# Nanobody edits against an Agaricales Ser-Thr-rich membrane family protein

The starting design is a 122-residue nanobody laid against a Ser-Thr-rich glycosyl-phosphatidyl-inositol-anchored membrane family-domain-containing protein from Agaricales, possibly just one domain of it. All structures and binding outcomes here are computed, and none is measured.

Target sequence: MKFFATLLASSFTVATVAAQFGSALVINTPARLVEGQSALLTWSGGVAPYELSVQAGNAPGKTLEDLGKQDGTSFTWQVDIAAGTSVEFEVVDSAGSVAQSAAVTIQ

Starting nanobody: QVQLVESGGGSVQPGGSLRLSCVVSGYLSSLYKVGWFRQVPGKGLEWVSGILVGSDKTYYADSVKGRFTISQDNAKNTVYLQMNSLKPEDTAMYYCAAHTRSSRFGGPPDYWGKGTQVTVSS

This is the structural model for those sequences.
Amino acid sequence: MKFFATLLASSFTVATVAAQFGSALVINTPARLVEGQSALLTWSGGVAPYELSVQAGNAPGKTLEDLGKQDGTSFTWQVDIAAGTSVEFEVVDSAGSVAQSAAVTIQ
Amino acid sequence: QVQLVESGGGSVQPGGSLRLSCVVSGYLSSLYKVGWFRQVPGKGLEWVSGILVGSDKTYYADSVKGRFTISQDNAKNTVYLQMNSLKPEDTAMYYCAAHTRSSRFGGPPDYWGKGTQVTVSS
């Protein structure tokens, strides 16, 4: 069993390091996205604040829309990307954790 | 077991540059994500930057965007942090840390280096 103790020659403890990361970061995949309608995006875990973005579902690393900094764990997105586009949602927390939804094609 | 060894720390004047290296014992390709954290004495760890192994996906804390660049060289099993336009507030112990694919959903990194000191002062 490997703990964080080998890192913590300085002022850290294992419990202090673990608490800094929070619970697992998970972003939910919306069941349906429709151009011109709103969609509720939700996520859980991690450490606020977060950075939320819309990524290309077929081109990893390509940001289609930056939804900005989020203090909470939900965001109502106005779907302004054309029908037929595959998207996925990405959230990055303040501890550097990254979570991604599954890809969804906008209707 | 994976070990991470940082190097490249040192003392520089404000406005200077440093390049940190994180050498992975074993294969870098066995990791999902490698990141840099820093600690100022008396404060918690601050996440600095991260890179998904094998891709161009990079991430930066707001405090370093535009000044720091993370990169990887898979052939050398090394992750780099190029730090430009350094400020006194960048003074910290810098740690390389990594997640495997089994821990990719977040939480504490599975592996940590021992750290390398960066000091920015006139």

Numbering is sequential along each chain, with no antibody scheme. The binder's framework residues Phe37 and Trp112 and its CDR3 residues Pro108 and Pro109 gather around the target's helical Phe21. In CDR2, Lys57 and Tyr59 meet target Glu90 on a strand, while Lys33 in CDR1 hydrogen-bonds to the backbone of target Gly96.

Each round edits the reference, meaning the best design so far, and is compared with it.

## Round 1: lysine 57 to arginine, glycine 106 to serine

This variant's predicted binding is stronger than that of the reference. Arg57 keeps the salt bridge to target Glu90 and lies against Gln55 and Gly61 instead of Pro60 and Gly61. Gly106 only grazed target Ser97, whereas Ser106 rests against Ser97 and Leu25 and hydrogen-bonds to the Leu25 backbone, as binder Phe105 loses its own bond there. Either edit could account for the gain, and both carry forward.

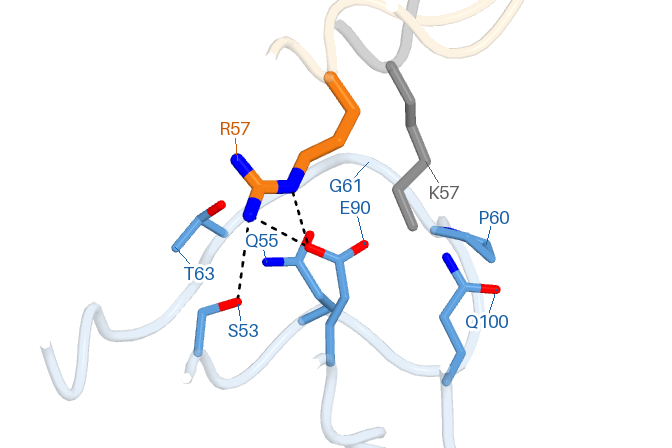
Lysine 57 to arginine near target Gln55, Gly61 and Glu90, with the old side chain gray, the new one orange and target residues blue. The close-ups each come from a single predicted structure, whose polar contacts are dashed; a bond that most other predictions lack is treated as absent in the text.

## Round 2: serine 106 to methionine, proline 109 to valine

The pair sharply reduces predicted affinity. The variant has no reliable placement on the target, so its contacts cannot be read. It gives up the hydroxyl of Ser106, which bonded to target Leu25, and the ring of Pro109, which lay against target Phe21 and may have stiffened CDR3. The reference stands.

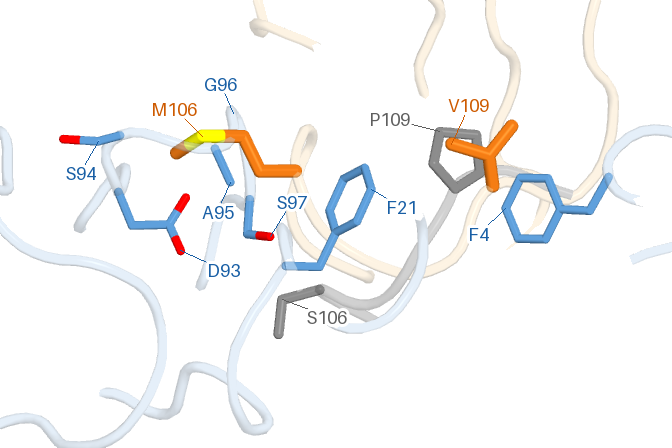
Serine 106 to methionine and proline 109 to valine, laid onto the earlier pose near target Phe21 and Ser97.

## Round 3: lysine 33 to tyrosine, arginine 101 to glycine

With these edits, the binder is predicted to hold the target more firmly. Tyr33 preserves the hydrogen bond to the backbone of target Gly96 and adds contact with Val98, a nonpolar partner suited to its ring. Binder position 101 makes no lasting contact as either residue, though an indirect effect is possible. Both edits join the reference.

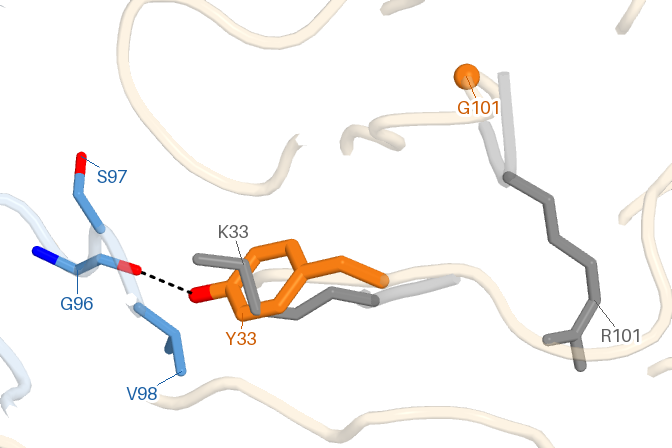
Lysine 33 to tyrosine and arginine 101 to glycine, with target Gly96, Ser97 and Val98.

## Round 4: leucine 52 to isoleucine, serine 103 to glycine

The predicted effect on binding is strongly unfavorable. Ile52 loses the faint contact that Leu52 had with target Gln100, while Gly103 brushes Gln100 where Ser103 had no regular partner. Such small shifts do not explain the drop, and neither edit is kept.

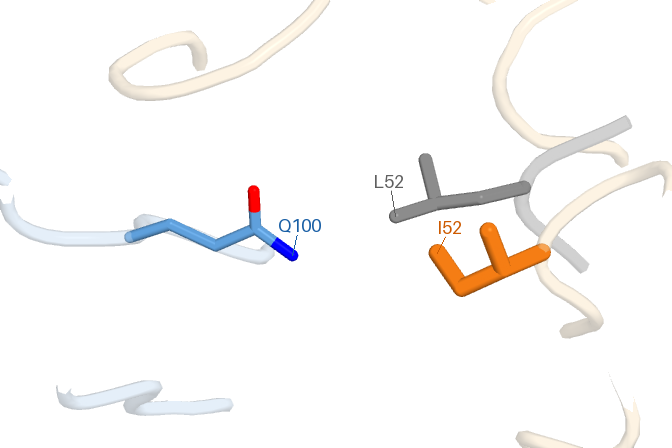
Leucine 52 to isoleucine beside target Gln100.

## Round 5: leucine 52 to glutamine, proline 108 to leucine

For this variant, predicted affinity declines. Gln52 skims target Gln100 as leucine did. Leu108 extends the proline's contact with target Phe21 to Val17 and Ala18. Elsewhere, binder Trp47 and Trp112 gain target Val92 and Leu8, but Tyr33 loses Val98 and Leu45 loses Val17. The wider nonpolar contact may come at the cost of loop rigidity. The reference is unchanged.

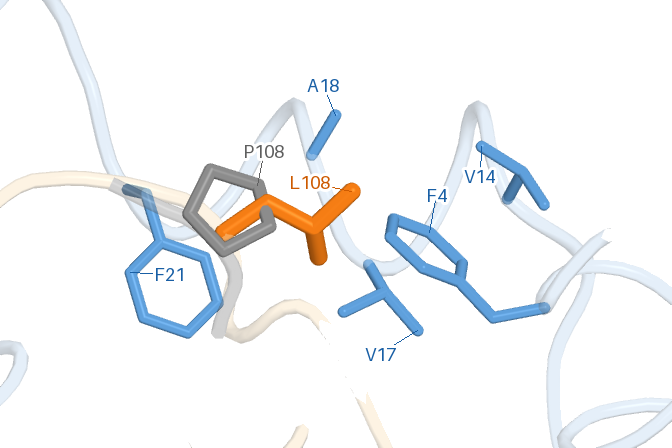
Proline 108 to leucine among target Val17, Ala18 and Phe21.

## Round 6: glycine 107 to alanine, tyrosine 111 to leucine

Modelled binding under these edits is impaired. In the reference, the backbone of Gly107 hydrogen-bonds to target Ser97, and Ala107 loses that bond. Glycine may allow a backbone turn that even a methyl group disfavors. Binder position 111 has no consistent contact before or after, and Leu45 comes off target Val17. Both edits are dropped.

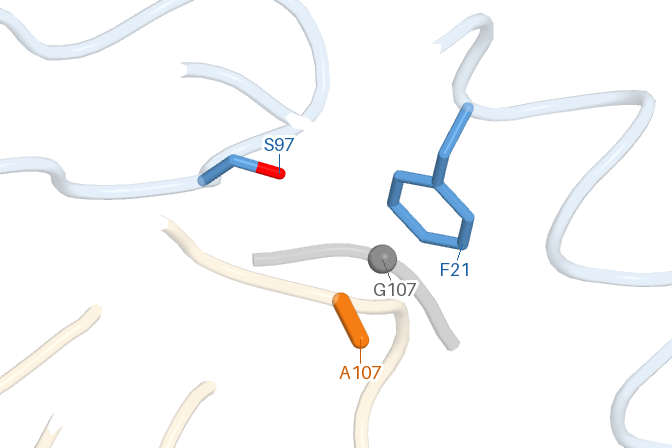
Glycine 107 to alanine near target Phe21 and Ser97.

## Round 7: glycine 107 to leucine, aspartate 110 to isoleucine

This variant's computed binding is weaker than that of the reference. Leu107 also forfeits the bond to target Ser97 and finds no partner to compensate. Neither Asp110 nor Ile110 engages the target steadily, and binder Leu45 again loses target Val17. The result fits a preference for glycine at 107, and the reference stays.

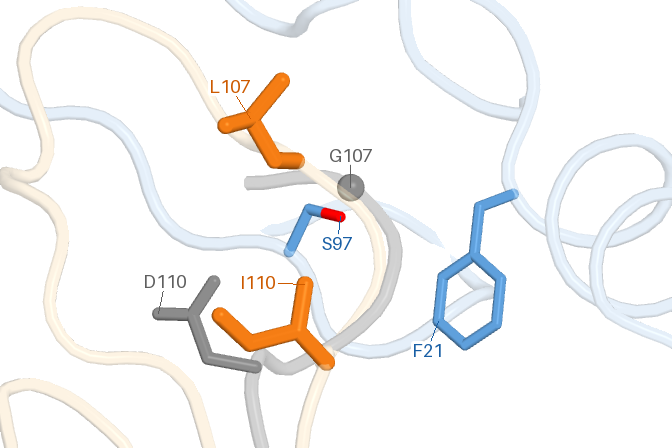
Glycine 107 to leucine and aspartate 110 to isoleucine, with target Phe21 and Ser97.

## Round 8: aspartate 56 to valine, serine 106 to leucine

These edits greatly reduce expected affinity. Val56 loses the aspartate's light touch on target Gly61. Ser106 by now only skims target Ala24, Leu25, Ser97 and Val98. Leu106 settles against Val98, while binder Tyr33 loses that same residue, so the larger side chain may crowd the site. Neither edit carries forward.

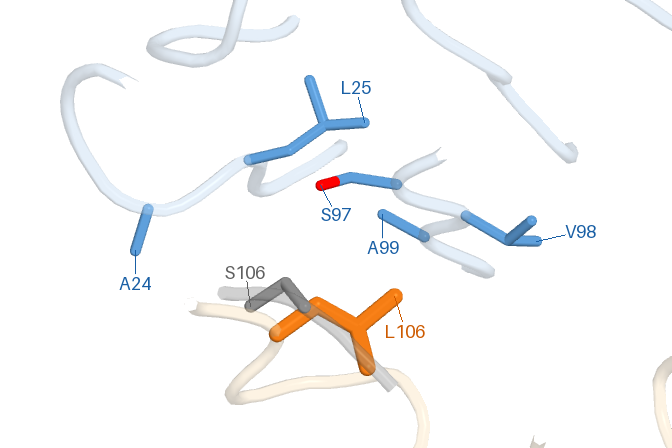
Serine 106 to leucine near target Leu25, Ser97 and Val98.

## Round 9: tyrosine 59 to threonine, phenylalanine 105 to tryptophan

With this pair, the binder is predicted to hold the target far less firmly, and no dependable pose emerges. Tyr59 hydrogen-bonded to target Glu90 and lay across Glu90, Val92 and Val98, a span threonine is probably too short to cover. The bulkier Trp105 could also disturb the backbone pairing that Phe105 now makes with target Val98. The reference is retained.

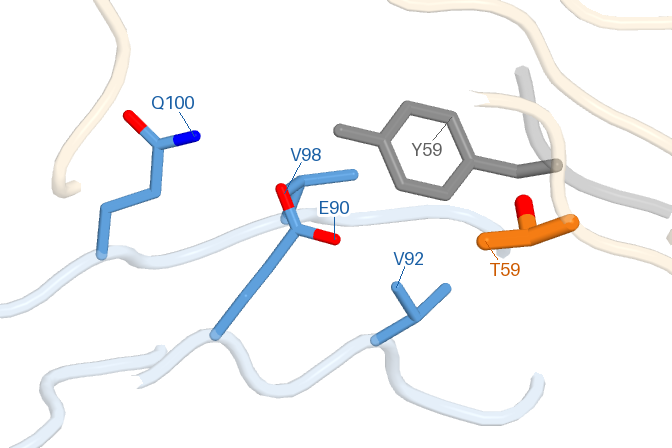
Tyrosine 59 to threonine beside target Glu90, Val92 and Val98.

## Round 10: tyrosine 33 to arginine, arginine 57 to lysine

The modelled effect on binding is unfavorable. Arg33 still touches target Val98 but loses the bond to Gly96. Lys57 keeps target Gly61 and the Glu90 salt bridge, yet gives up Gln55 and a salt bridge to Glu88. Lysine's single amino group seems unable to serve as many partners as arginine's guanidinium. Binder Leu45 also loses target Val17, and the edits are discarded.

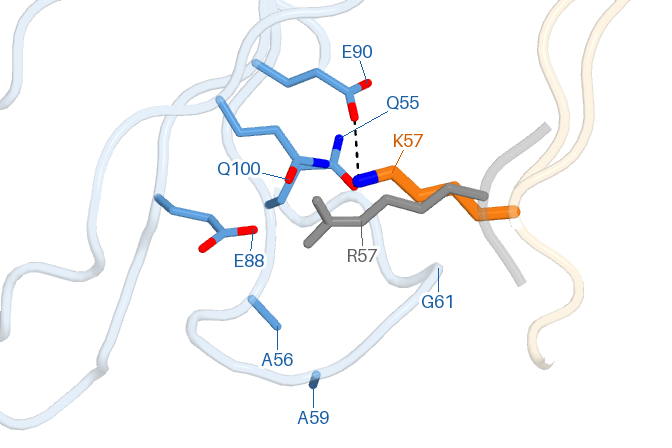
Arginine 57 to lysine near target Gln55, Glu88 and Glu90.

## Round 11: tyrosine 32 to alanine, glycine 54 to aspartate

For this variant, predicted affinity improves. Neither binder position, in CDR1 and CDR2 respectively, has a lasting target contact before or after, and Tyr33 even loses its contact with target Val98. The contacts do not account for the gain, which might come from loop shape or overall charge. Both edits enter the reference.

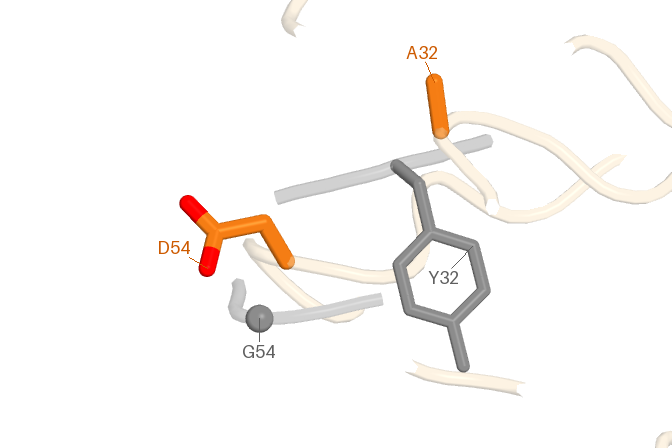
Tyrosine 32 to alanine and glycine 54 to aspartate, with no target residue close enough to draw.

## Round 12: serine 106 to arginine, glycine 107 to alanine

Computed binding under these edits is severely impaired. Arg106 finds no stable partner where serine grazed target Leu25, Ser97 and Val98. Ala107 trades the Ser97 bond for contact with target Phe21. Binder Trp47 gains target Val92, but Phe105 loses its backbone bond to Val98 and Arg57 its bond to Thr63. CDR3 appears to loosen from the strand, and the reference stands.

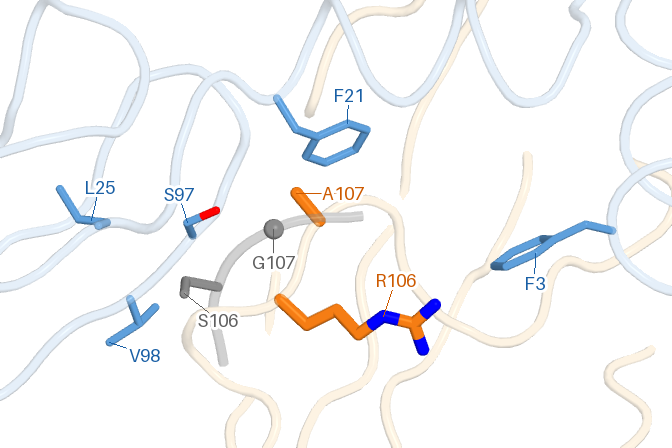
Serine 106 to arginine and glycine 107 to alanine, near target Phe21, Ser97 and Val98.

## Round 13: serine 106 to tryptophan, proline 108 to tyrosine

This variant's predicted binding is much weaker than that of the reference. Trp106 rests on target Val98 and bonds through its backbone to Ser97. Tyr108 adds target Phe4 and Val17 to the proline's Ala18 and Phe21. However, the pose shifts, binder Phe105 loses its hold on Val98, and Gly107 its bond to Ser97. The large rings probably displace the loop, and neither is kept.

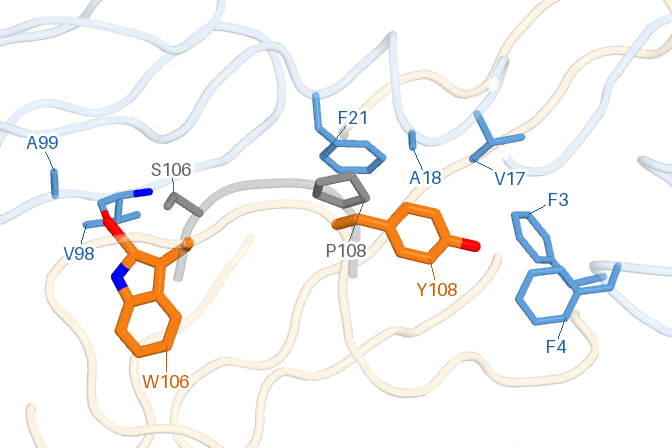
Proline 108 to tyrosine and serine 106 to tryptophan, among target Phe4, Phe21 and Val98.

## Round 14: tyrosine 59 to asparagine, proline 108 to glutamate

The pair reduces modelled affinity heavily, leaving no trustworthy pose. Asparagine, like threonine, lacks the ring and reach that Tyr59 brought to target Glu90, Val92 and Val98. Glu108 puts a charge where proline met the nonpolar target residues Ala18 and Phe21. Either change could be costly, and both are dropped.

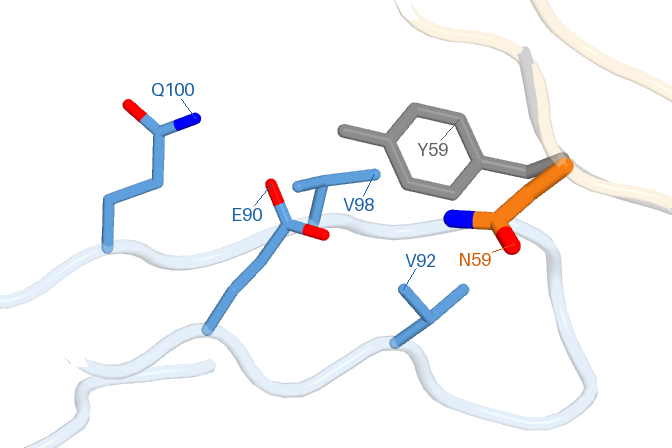
Tyrosine 59 to asparagine, laid onto the earlier pose beside target Glu90, Val92 and Val98.

## Round 15: phenylalanine 105 to tyrosine, glycine 107 to phenylalanine

With these edits, the binder is expected to hold the target much less firmly. Tyr105 stays against target Val98 but loses the backbone pairing with it. Phe107 merely brushes target Ala24 and Ser97, without the glycine's hydrogen bond. Losing these backbone links to the strand is a likely cause. The reference is unchanged.

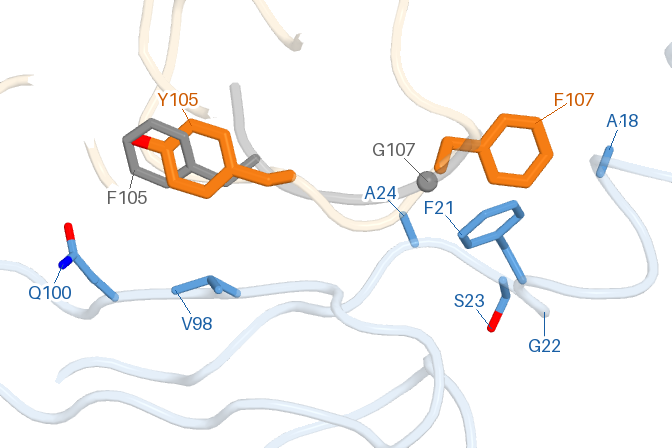
Phenylalanine 105 to tyrosine and glycine 107 to phenylalanine, near target Phe21, Ala24 and Val98.

## Round 16: tyrosine 33 to alanine, arginine 57 to lysine

The computed effect on binding is highly unfavorable. Ala33 is too short to reach the backbone of target Gly96. Lys57 keeps the Gln55 bond, Gly61 contact and Glu90 salt bridge on the target, but lacks arginine's hydrogen bonds to Thr63 and the Gly61 backbone. Binder Trp47 gains target Val92, apparently too little to compensate. Neither edit carries forward.

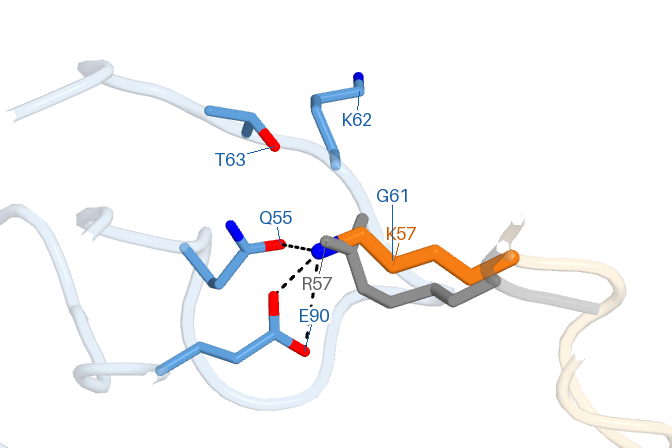
Arginine 57 to lysine among target Gln55, Gly61, Thr63 and Glu90.

## Round 17: arginine 57 to tyrosine, glycine 107 to histidine

For this variant, predicted affinity declines steeply. The pose moves, and Tyr57 lies against target Glu51, with arginine's salt bridge and hydrogen bonds gone. His107 touches target Phe21 and Ser97 and bonds to Asp93 and Ser97 in place of the glycine's backbone link. Binder Tyr33 and Trp47 slide toward target Ala95 and Ser94, while the Tyr33 bond to Gly96 and the Tyr59 bond to Glu90 break. The new contacts seem a poor exchange, and the reference stays.

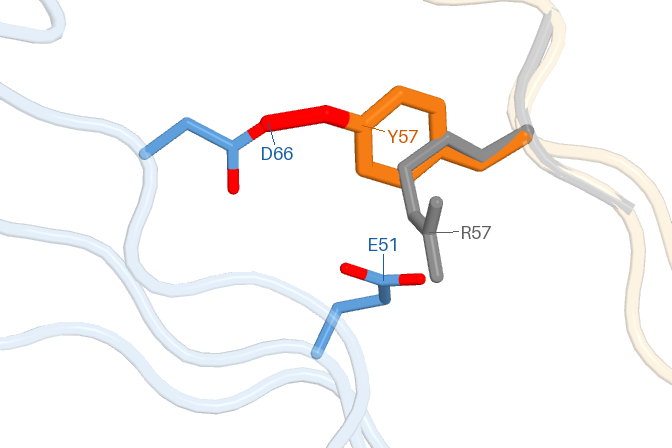
Arginine 57 to tyrosine, with the old binder laid onto the new pose near target Glu51 and Asp66.

## The resulting design

The best design is the round 11 variant, carrying Ala32, Tyr33, Asp54, Arg57, Gly101 and Ser106. It is predicted to bind far better than the start, and its interface is modelled with confidence.

Final nanobody: QVQLVESGGGSVQPGGSLRLSCVVSGYLSSLAYVGWFRQVPGKGLEWVSGILVDSDRTYYADSVKGRFTISQDNAKNTVYLQMNSLKPEDTAMYYCAAHTGSSRFSGPPDYWGKGTQVTVSS

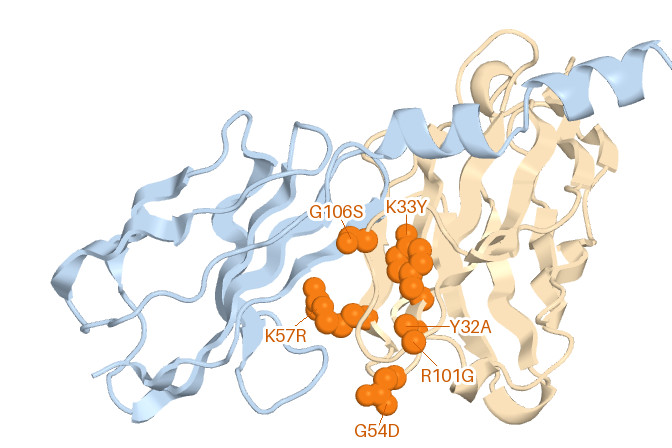
The final complex, with the target pale blue, the binder pale orange and side chains that differ from the start as orange spheres.

## What this target wants

Because edits came in pairs, preferences at single positions are inferences. Around target Glu90, the predictions favor a long, positively charged hydrogen-bond donor at binder position 57, with arginine also reaching Gln55, Gly61 and Thr63. They favor tyrosine at 59, to bond Glu90 and cover Val92 and Val98, and at 33, to reach the Gly96 backbone.

Along target Ser97 and Val98, they favor backbone hydrogen bonds from Phe105 and Gly107, with a small residue such as serine between them. Target Phe21 suits compact nonpolar partners: Pro108 and Pro109, supported by framework Phe37. Binder Leu45, Met93, Tyr95 and Trp112 cover the target's Leu8, Phe12 and Val17 patch.

The predictions argue against bulk at 106, any side chain at 107, replacing the prolines, and shortening 33, 57 or 59. Extra contacts that come with the loss of these hydrogen bonds consistently accompany weaker predicted binding.